The starting design is a nanobody that sits against a two-component system response regulator from Actinomycetes.

Target sequence: MEAVSRRAAARATPPPTVVEIGDVRIDIQARQVHAGDELIPLTSKEFDVLAVLAVRHGAAVSRQQLMDEVWGDAYLAISRSLDVHVAQLRAKLRRPGLLTTIRNFGYRLGG

Starting nanobody: QVQLVESGGGSVQAGGSLRLSCAASGVTSSIRFMGWFRQAPGKQREFVAAIFVSDGGTYYADSVKGRFTITRDNAKNTMYLQMDSLKPEDTAVYYCNAMSDDESPDDGTYWGQGTQVTVSS

In silico complex, binder last:
């Protein structure tokens, strides 16, 4: 696992740091999320889960990839923590359809 | 679809105990876990405890560890939250929650109507 990459190998444009889905705006650099005009307070792990999904919005992200990227150490298999964090994100964001369960695989942000 | 009905809320003095129940009905075979969230006035709904259907494993918020115990009766599709050593900060509406693998508008997330717990000092 690489904790920090100095840069993505972008050819013409830098990767976006803001992801918008409906009225939800996720600012990855600022580590902030707005739902409509409301800033939604998240814990660090809640934001990390959301951010992993946001940089891949529209694509299914596996449970393994989410656990590896957010918790880093596959030795500490923490699948229950992931599902609880997704449930908390759904409760805080209150946007049906924003966070999709992909049966037997993982989760997707947006559609 | 899944329907969830909570019961067991009420008023107690600090240090007391309450036991909440949540009965699930409908298409319950797809439920992956059941749990409790709570919402105090003016605050966001927050996670309390969960129990996983596949192996009975449990997960607790740090603020309730050692005081709350979640259990499930598989035969009745009912879960319970035993709340001991209650504190005034536990005062909230408690919501039963279930997550399932079915396809629904809320991505398989279901909520009960809530039951009030009030802990007075």
């Amino acid at each position: 696992m690489e904790a920090v990459s100095r840069r993505a190998a972008a050819r013409a444009t830098p990767p976006p740091t803001v992801v918008e889905i409906g009225d939800v705006r996720i600012d990855i650099q600022a580590r902030q999320v707005h739902a409509g005009d409301e800033l939604i307070p998240l814990t660090s792990k809640e934001f990390d889960v959301l951010a992993v999904l946001a940089v891949r919005h529209g694509a299914a992200v596996s449970r393994q990839q989410l656990m590896d990227e957010v918790w880093g150490d596959a030795y500490l298999a923490i699948s229950r923590s992931l599902d609880v964090h997704v449930a908390q994100l759904r409760a805080k964001l209150r946007r049906p359809g924003l966070l999709t369960t992909i049966r037997n695989f993982g989760y997707r942000l947006g559609g | 679809q899944v329907q969830l009905v909570e019961s067991g809320g009420g008023s107690v003095q600090a240090g007391g105990s309450l036991r909440l129940s949540c009965a699930a009905s409908g298409v319950t075979s797809s439920i992956r876990f059941m749990g409790w969230f709570r919402q105090a006035p003016g605050k966001q709904r927050e996670f309390v405890a969960a129990i996983f259907v596949s192996d009975g494993g449990t997960y607790y918020a740090d603020s309730v560890k050692g005081r709350f115990t979640i259990t499930r009766d598989n035969a009745k599709n009912t879960m319970y939250l035993q709340m001991d050593s209650l504190k005034p900060e536990d005062t909230a509406v408690y919501y039963c929650n279930a997550m399932s693998d079915d396809e629904s508008p809320d991505d398989g997330t279901y909520w009960g109507q809530g039951t009030q717990v009030t802990v007075s000092s």

Every structure and binding outcome here comes from prediction, not measurement. Numbering runs sequentially along each chain, not by an antibody scheme.

The nanobody's CDR1, CDR2 and framework cover the target helix spanning Arg80 to Lys92, while CDR3 reaches toward the target's Thr100 and Arg103. Each round mutates the template, meaning the best design so far. Residues belong to the binder unless assigned to the target.

## Round 1: Phe33Trp

Phe33 in CDR1 rests against target Asp83. For Phe33Trp, we'd expect weaker binding than the template's. No reliable pose emerges, so contacts cannot explain why, though the larger ring may not fit.

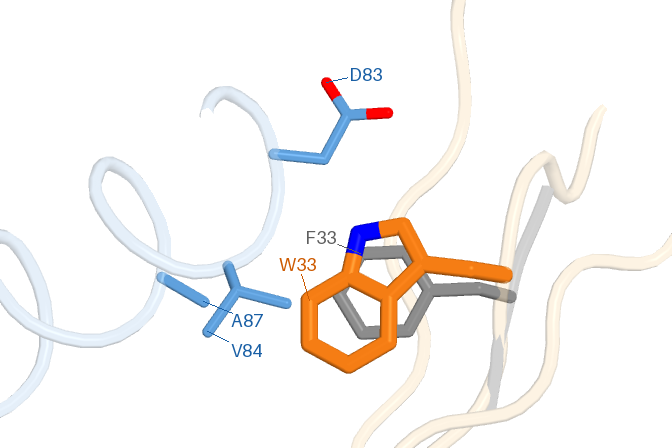
Phe33Trp near target Asp83, Val84 and Ala87, with the old side chain gray, the new one orange and target residues blue. Each close-up shows one of several predicted models, with close polar atoms joined by dashes; only those that persist from model to model count as bonds in the text.

## Round 2: Asp107Asn

Asp107 in CDR3 lies against target Arg90 and Thr100. Against the template, Asp107Asn loses on predicted binding. Its placement is uncertain, but removing a negative charge beside an arginine is a plausible cost.

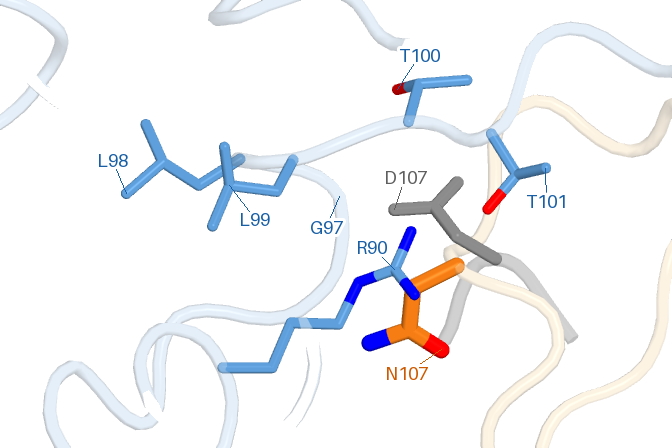
Asp107Asn near target Arg90, Gly97 and Thr100.

## Round 3: Asp101Glu

Asp101 in CDR3 touches target Arg103. In the model, Asp101Glu makes the binder stickier, and it joins the template. Glu101 forms a salt bridge with target Arg63 and backbone hydrogen bonds with target Arg103 and Asn104. One extra methylene probably brings the same charge within reach of new partners.

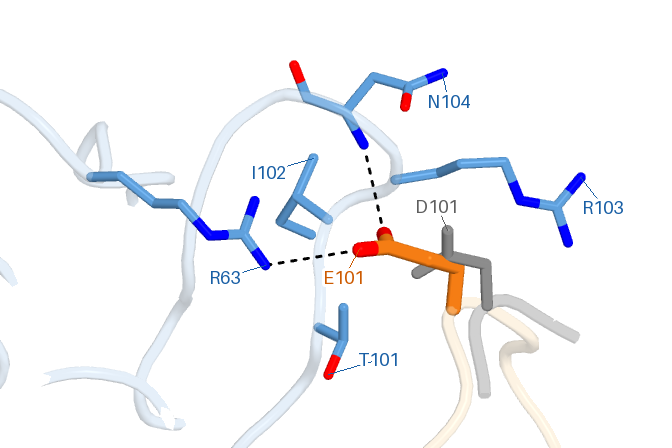
Asp101Glu near target Arg63, Arg103 and Asn104.

## Round 4: Arg32Phe

Arg32 in CDR1 makes a salt bridge with target Asp83 but sits close to the positive target Arg63. Arg32Phe is predicted to stabilize the complex and is kept. The ring packs against target Asp83 and Thr101, although Glu101 loses its salt bridge. Better packing and relief from repulsion may outweigh both lost ion pairs.

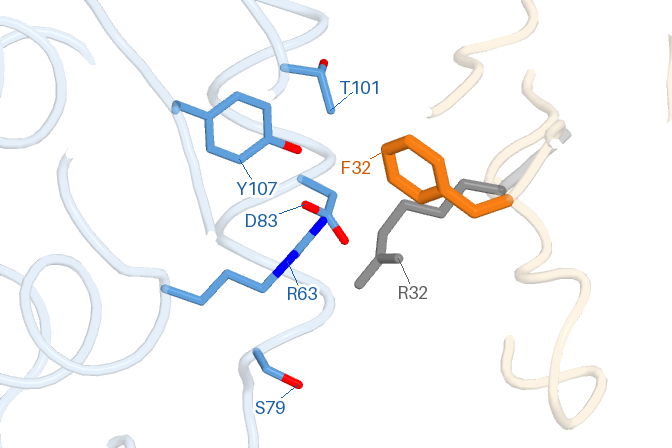
Arg32Phe near target Arg63, Asp83 and Thr101.

## Round 5: Asp55Glu + Asn97Leu

Asp55 in CDR2 pairs with target Arg80, and Asn97 in CDR3 grazes target Ala87. For Asp55Glu + Asn97Leu, we'd expect much weaker binding. Both contacts persist, while Phe32 comes off target Asp83. This hardly explains so large a drop, and neither mutation can be singled out.

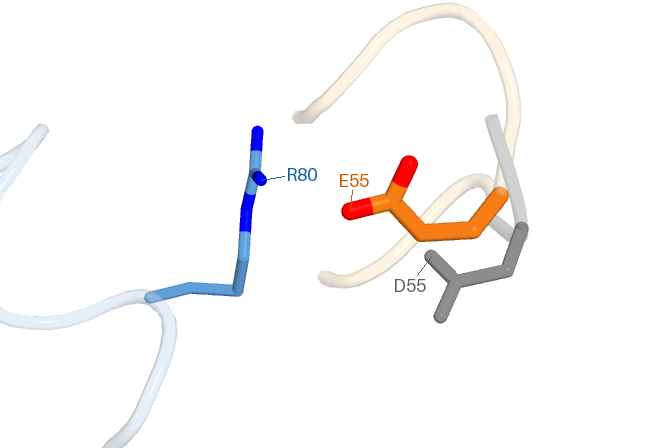
Asp55Glu near target Arg80.

## Round 6: Tyr59Glu + Met99Glu

Tyr59 in CDR2 covers target Ser81 and Val84, while Met99 in CDR3 meets target Asp83, Ala87 and Arg90. Tyr59Glu + Met99Glu wins on predicted binding, and both carry forward. Glu59 lies against target Arg80 and Val84, and Glu99 takes over from Asp107 a salt bridge with target Arg90. Acids plausibly suit this helix's arginines, though each mutation's share is unknown.

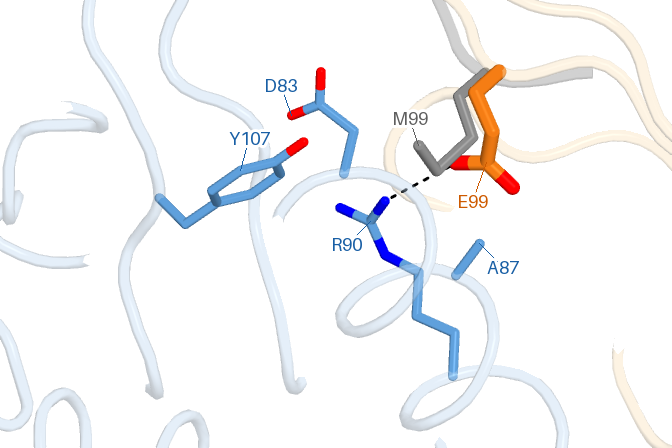
Met99Glu near target Asp83, Ala87 and Arg90.

## Round 7: Gly57Tyr

Gly57 in CDR2 only brushes target Arg80. As modelled, Gly57Tyr makes the binder far less sticky. The tyrosine presses against that arginine, and Glu59 loses contact with it. The ring may displace a more useful acidic partner, or the loop may need glycine's flexibility.

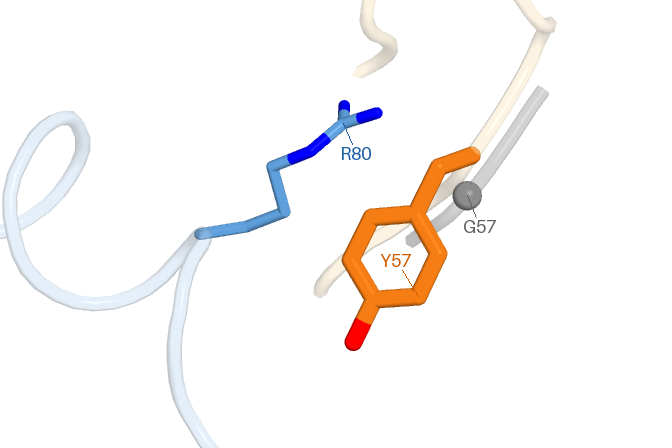
Gly57Tyr near target Arg80.

## Round 8: Asp55Glu

Asp55, the salt-bridge partner of target Arg80, now changes alone. Asp55Glu is predicted to destabilize the complex. The bridge survives, so the cause is unclear, but a longer chain may hold it less comfortably. The drop is smaller than in round 5, hinting that Asn97Leu also hurts, although the templates differ.

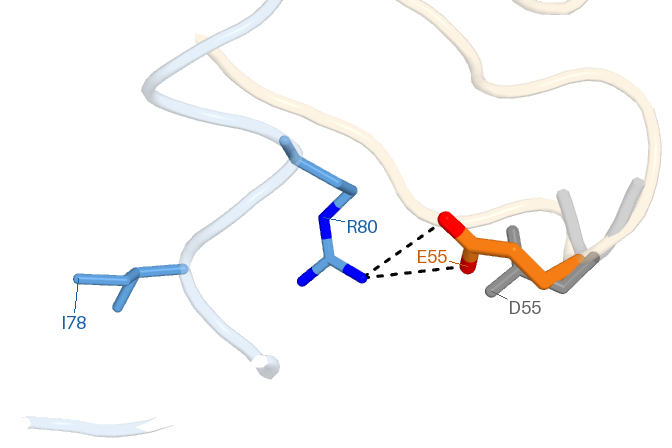
Asp55Glu near target Ile78 and Arg80.

## Round 9: Ser100Thr

Ser100 in CDR3 makes marginal contact with target Thr101. For Ser100Thr, we'd expect binding on par with the template, which stays unchanged. The contact remains marginal, so the added methyl probably finds little to do.

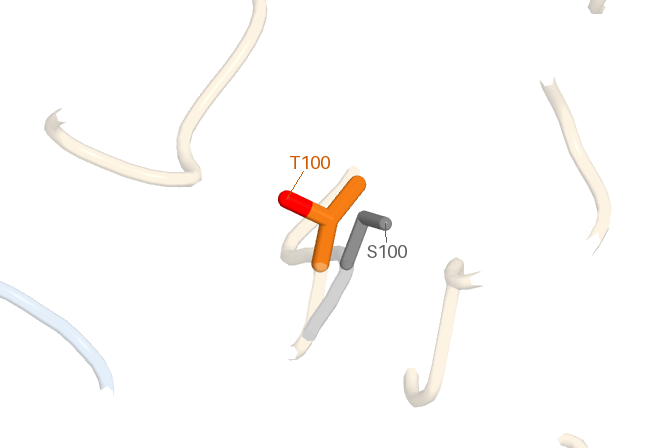
Ser100Thr, with no target residue close enough to draw.

## Round 10: Phe33Met + Glu103Asn

Phe33 now sits on target Asp83, Val84 and Ala87, while Glu103 in CDR3 has no consistent partner. Phe33Met + Glu103Asn is predicted to improve binding, and the pair enters the template.

Met33 retains target Asp83 and Val84, and Asn103 meets target Thr100 and hydrogen bonds to the backbone of target Thr101. Asp107 also pairs with that backbone, Ser30 bonds to target Arg103, and Glu101 regains target Arg63. CDR3 seems to settle along the target strand, though either mutation could be responsible.

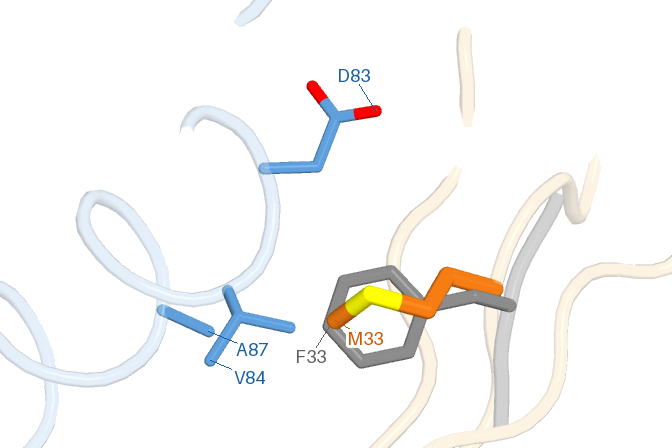
Phe33Met near target Asp83, Val84 and Ala87.

## Round 11: Ser30Gly

Ser30 in CDR1 hydrogen bonds to target Arg103. In the prediction, Ser30Gly leaves the binder about as sticky as before, and serine stays. The bond disappears, as does Asn103's packing against target Thr100, suggesting that neither is essential.

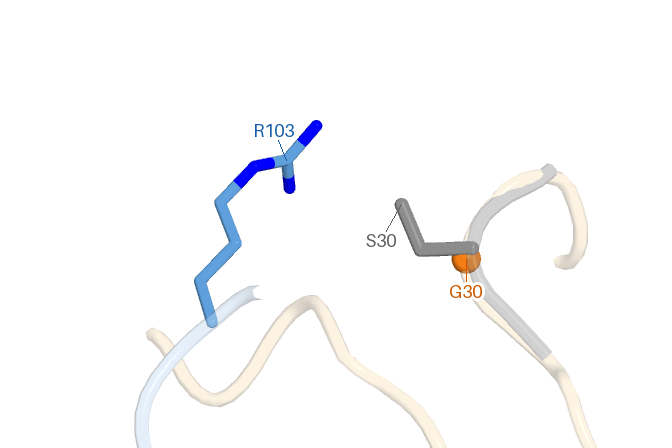
Ser30Gly near target Arg103.

## Round 12: Asp102Asn + Asp107Asn

In CDR3, Asp102 skims target Arg103, while Asp107 engages target Arg90, Gly97, Thr100 and Thr101. The computed outcome of Asp102Asn + Asp107Asn is a less stable complex. Asn102 stays peripheral, but Asn107 loses target Thr100 and the hydrogen bonds to target Gly97 and Thr101. Together with round 2, this points toward position 107.

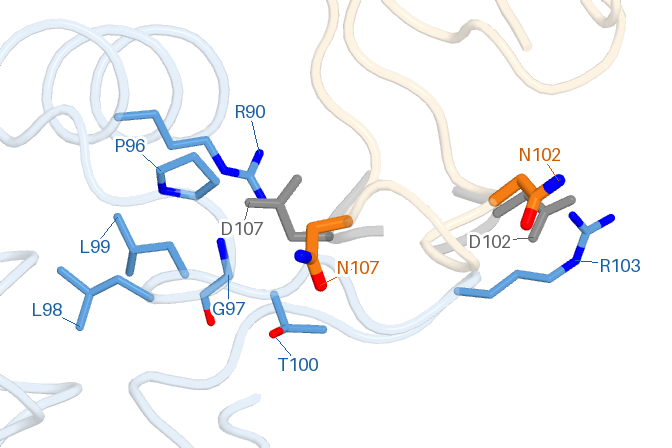
Asp102Asn + Asp107Asn near target Arg90, Gly97, Thr100 and Arg103.

## Round 13: Asp55Phe + Gly108Ser

Asp55 holds target Arg80, and Gly108 in CDR3 just reaches target Thr101. For Asp55Phe + Gly108Ser, we'd expect far weaker binding. Both new side chains make only glancing contacts, and Ser30, Glu59 and Asn103 each lose an interaction. The missing salt bridge is a likely cause, but replacing glycine may also disturb CDR3.

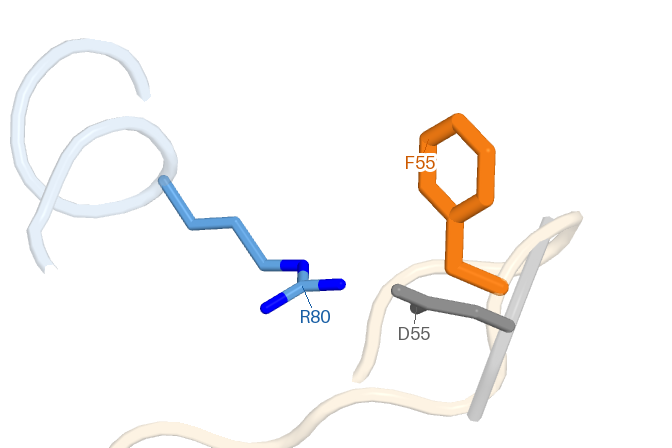
Asp55Phe near target Arg80.

## Round 14: Glu101Asp + Asp107Trp

Glu101 reaches target Arg63, Arg103 and Asn104, while Asp107 lies along the target's Gly97 to Thr101 stretch. Against the template, Glu101Asp + Asp107Trp loses on predicted binding. Asp101 keeps only target Arg103, Trp107 shifts to target Arg95, Pro96 and Gly97, and Asn103 leaves the strand. Shorter reach and added bulk may both contribute.

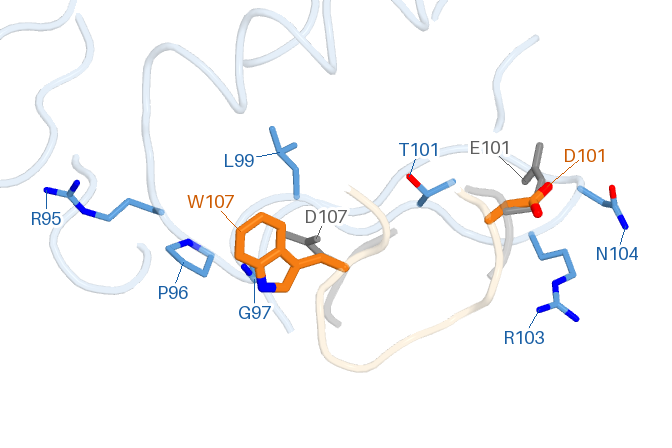
Glu101Asp + Asp107Trp near target Arg95, Pro96, Gly97 and Arg103.

## Round 15: Asp102Phe + Gly108Arg

Asp102 and Gly108 lightly touch target Arg103 and Thr101, respectively. Asp102Phe + Gly108Arg renders the modelled binder much less sticky. Phe102 grazes target Thr101 and Arg108 takes Asn103's contact with target Thr100, while Ser30's hydrogen bond and Glu101's salt bridge vanish. Extra bulk and a more positive loop probably suit this arginine-rich surface poorly.

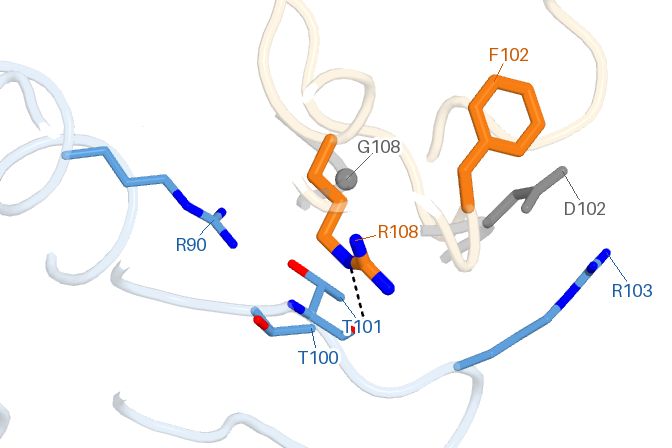
Asp102Phe + Gly108Arg near target Arg90, Thr100, Thr101 and Arg103.

## Round 16: Asp102Asn

Asp102, at the fringe of target Arg103, now changes alone. Asp102Asn leaves the complex's predicted stability about the same and is not adopted. Contact stays faint, which supports Asp107Asn as the source of round 12's loss.

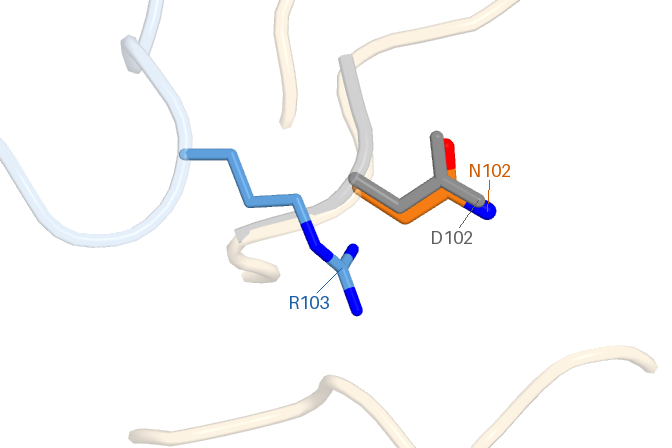
Asp102Asn near target Arg103.

## What the predictions favor

The best design comes from round 10 and carries Arg32Phe + Phe33Met + Tyr59Glu + Met99Glu + Asp101Glu + Glu103Asn. Its interface is confidently modelled, and its predicted binding is far stronger than the starting design's.

Final sequence: QVQLVESGGGSVQAGGSLRLSCAASGVTSSIFMMGWFRQAPGKQREFVAAIFVSDGGTEYADSVKGRFTITRDNAKNTMYLQMDSLKPEDTAVYYCNAESEDNSPDDGTYWGQGTQVTVSS

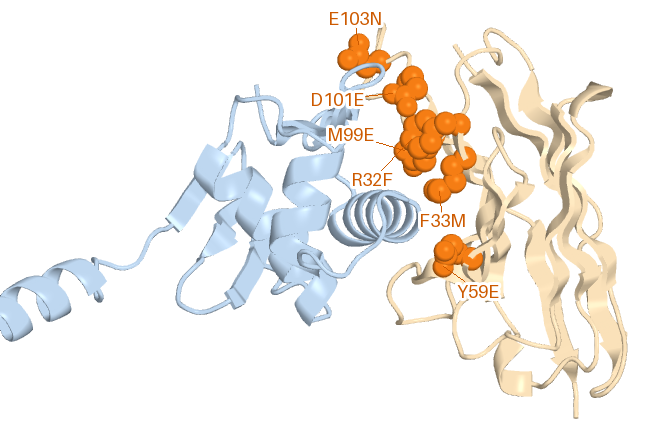
The final complex, with the target pale blue, the binder pale orange and the mutated side chains as orange spheres.

The predictions favor acids of suitable length facing the target's arginines: Asp55 and Glu59 at target Arg80, Glu99 at target Arg90, and Glu101 at target Arg63. Lengthening aspartate to glutamate helps at 101 but hurts at 55.

Against the target helix, they favor nonpolar packing from Phe32 and Met33, alongside the unvaried Phe37, Phe47, Phe52 and Trp111. Along the target strand, they favor compact polar residues, Asn103 and Asp107, that hydrogen bond to its backbone. The gains at 59 and 99, and at 33 and 103, are seen only as pairs.

They disfavor arginine at 32, tryptophan at 33, tyrosine at 57 and the tested replacements of Asp55 and Asp107. Paired mutations also suggest caution with leucine at 97, phenylalanine at 102 and anything larger than glycine at 108.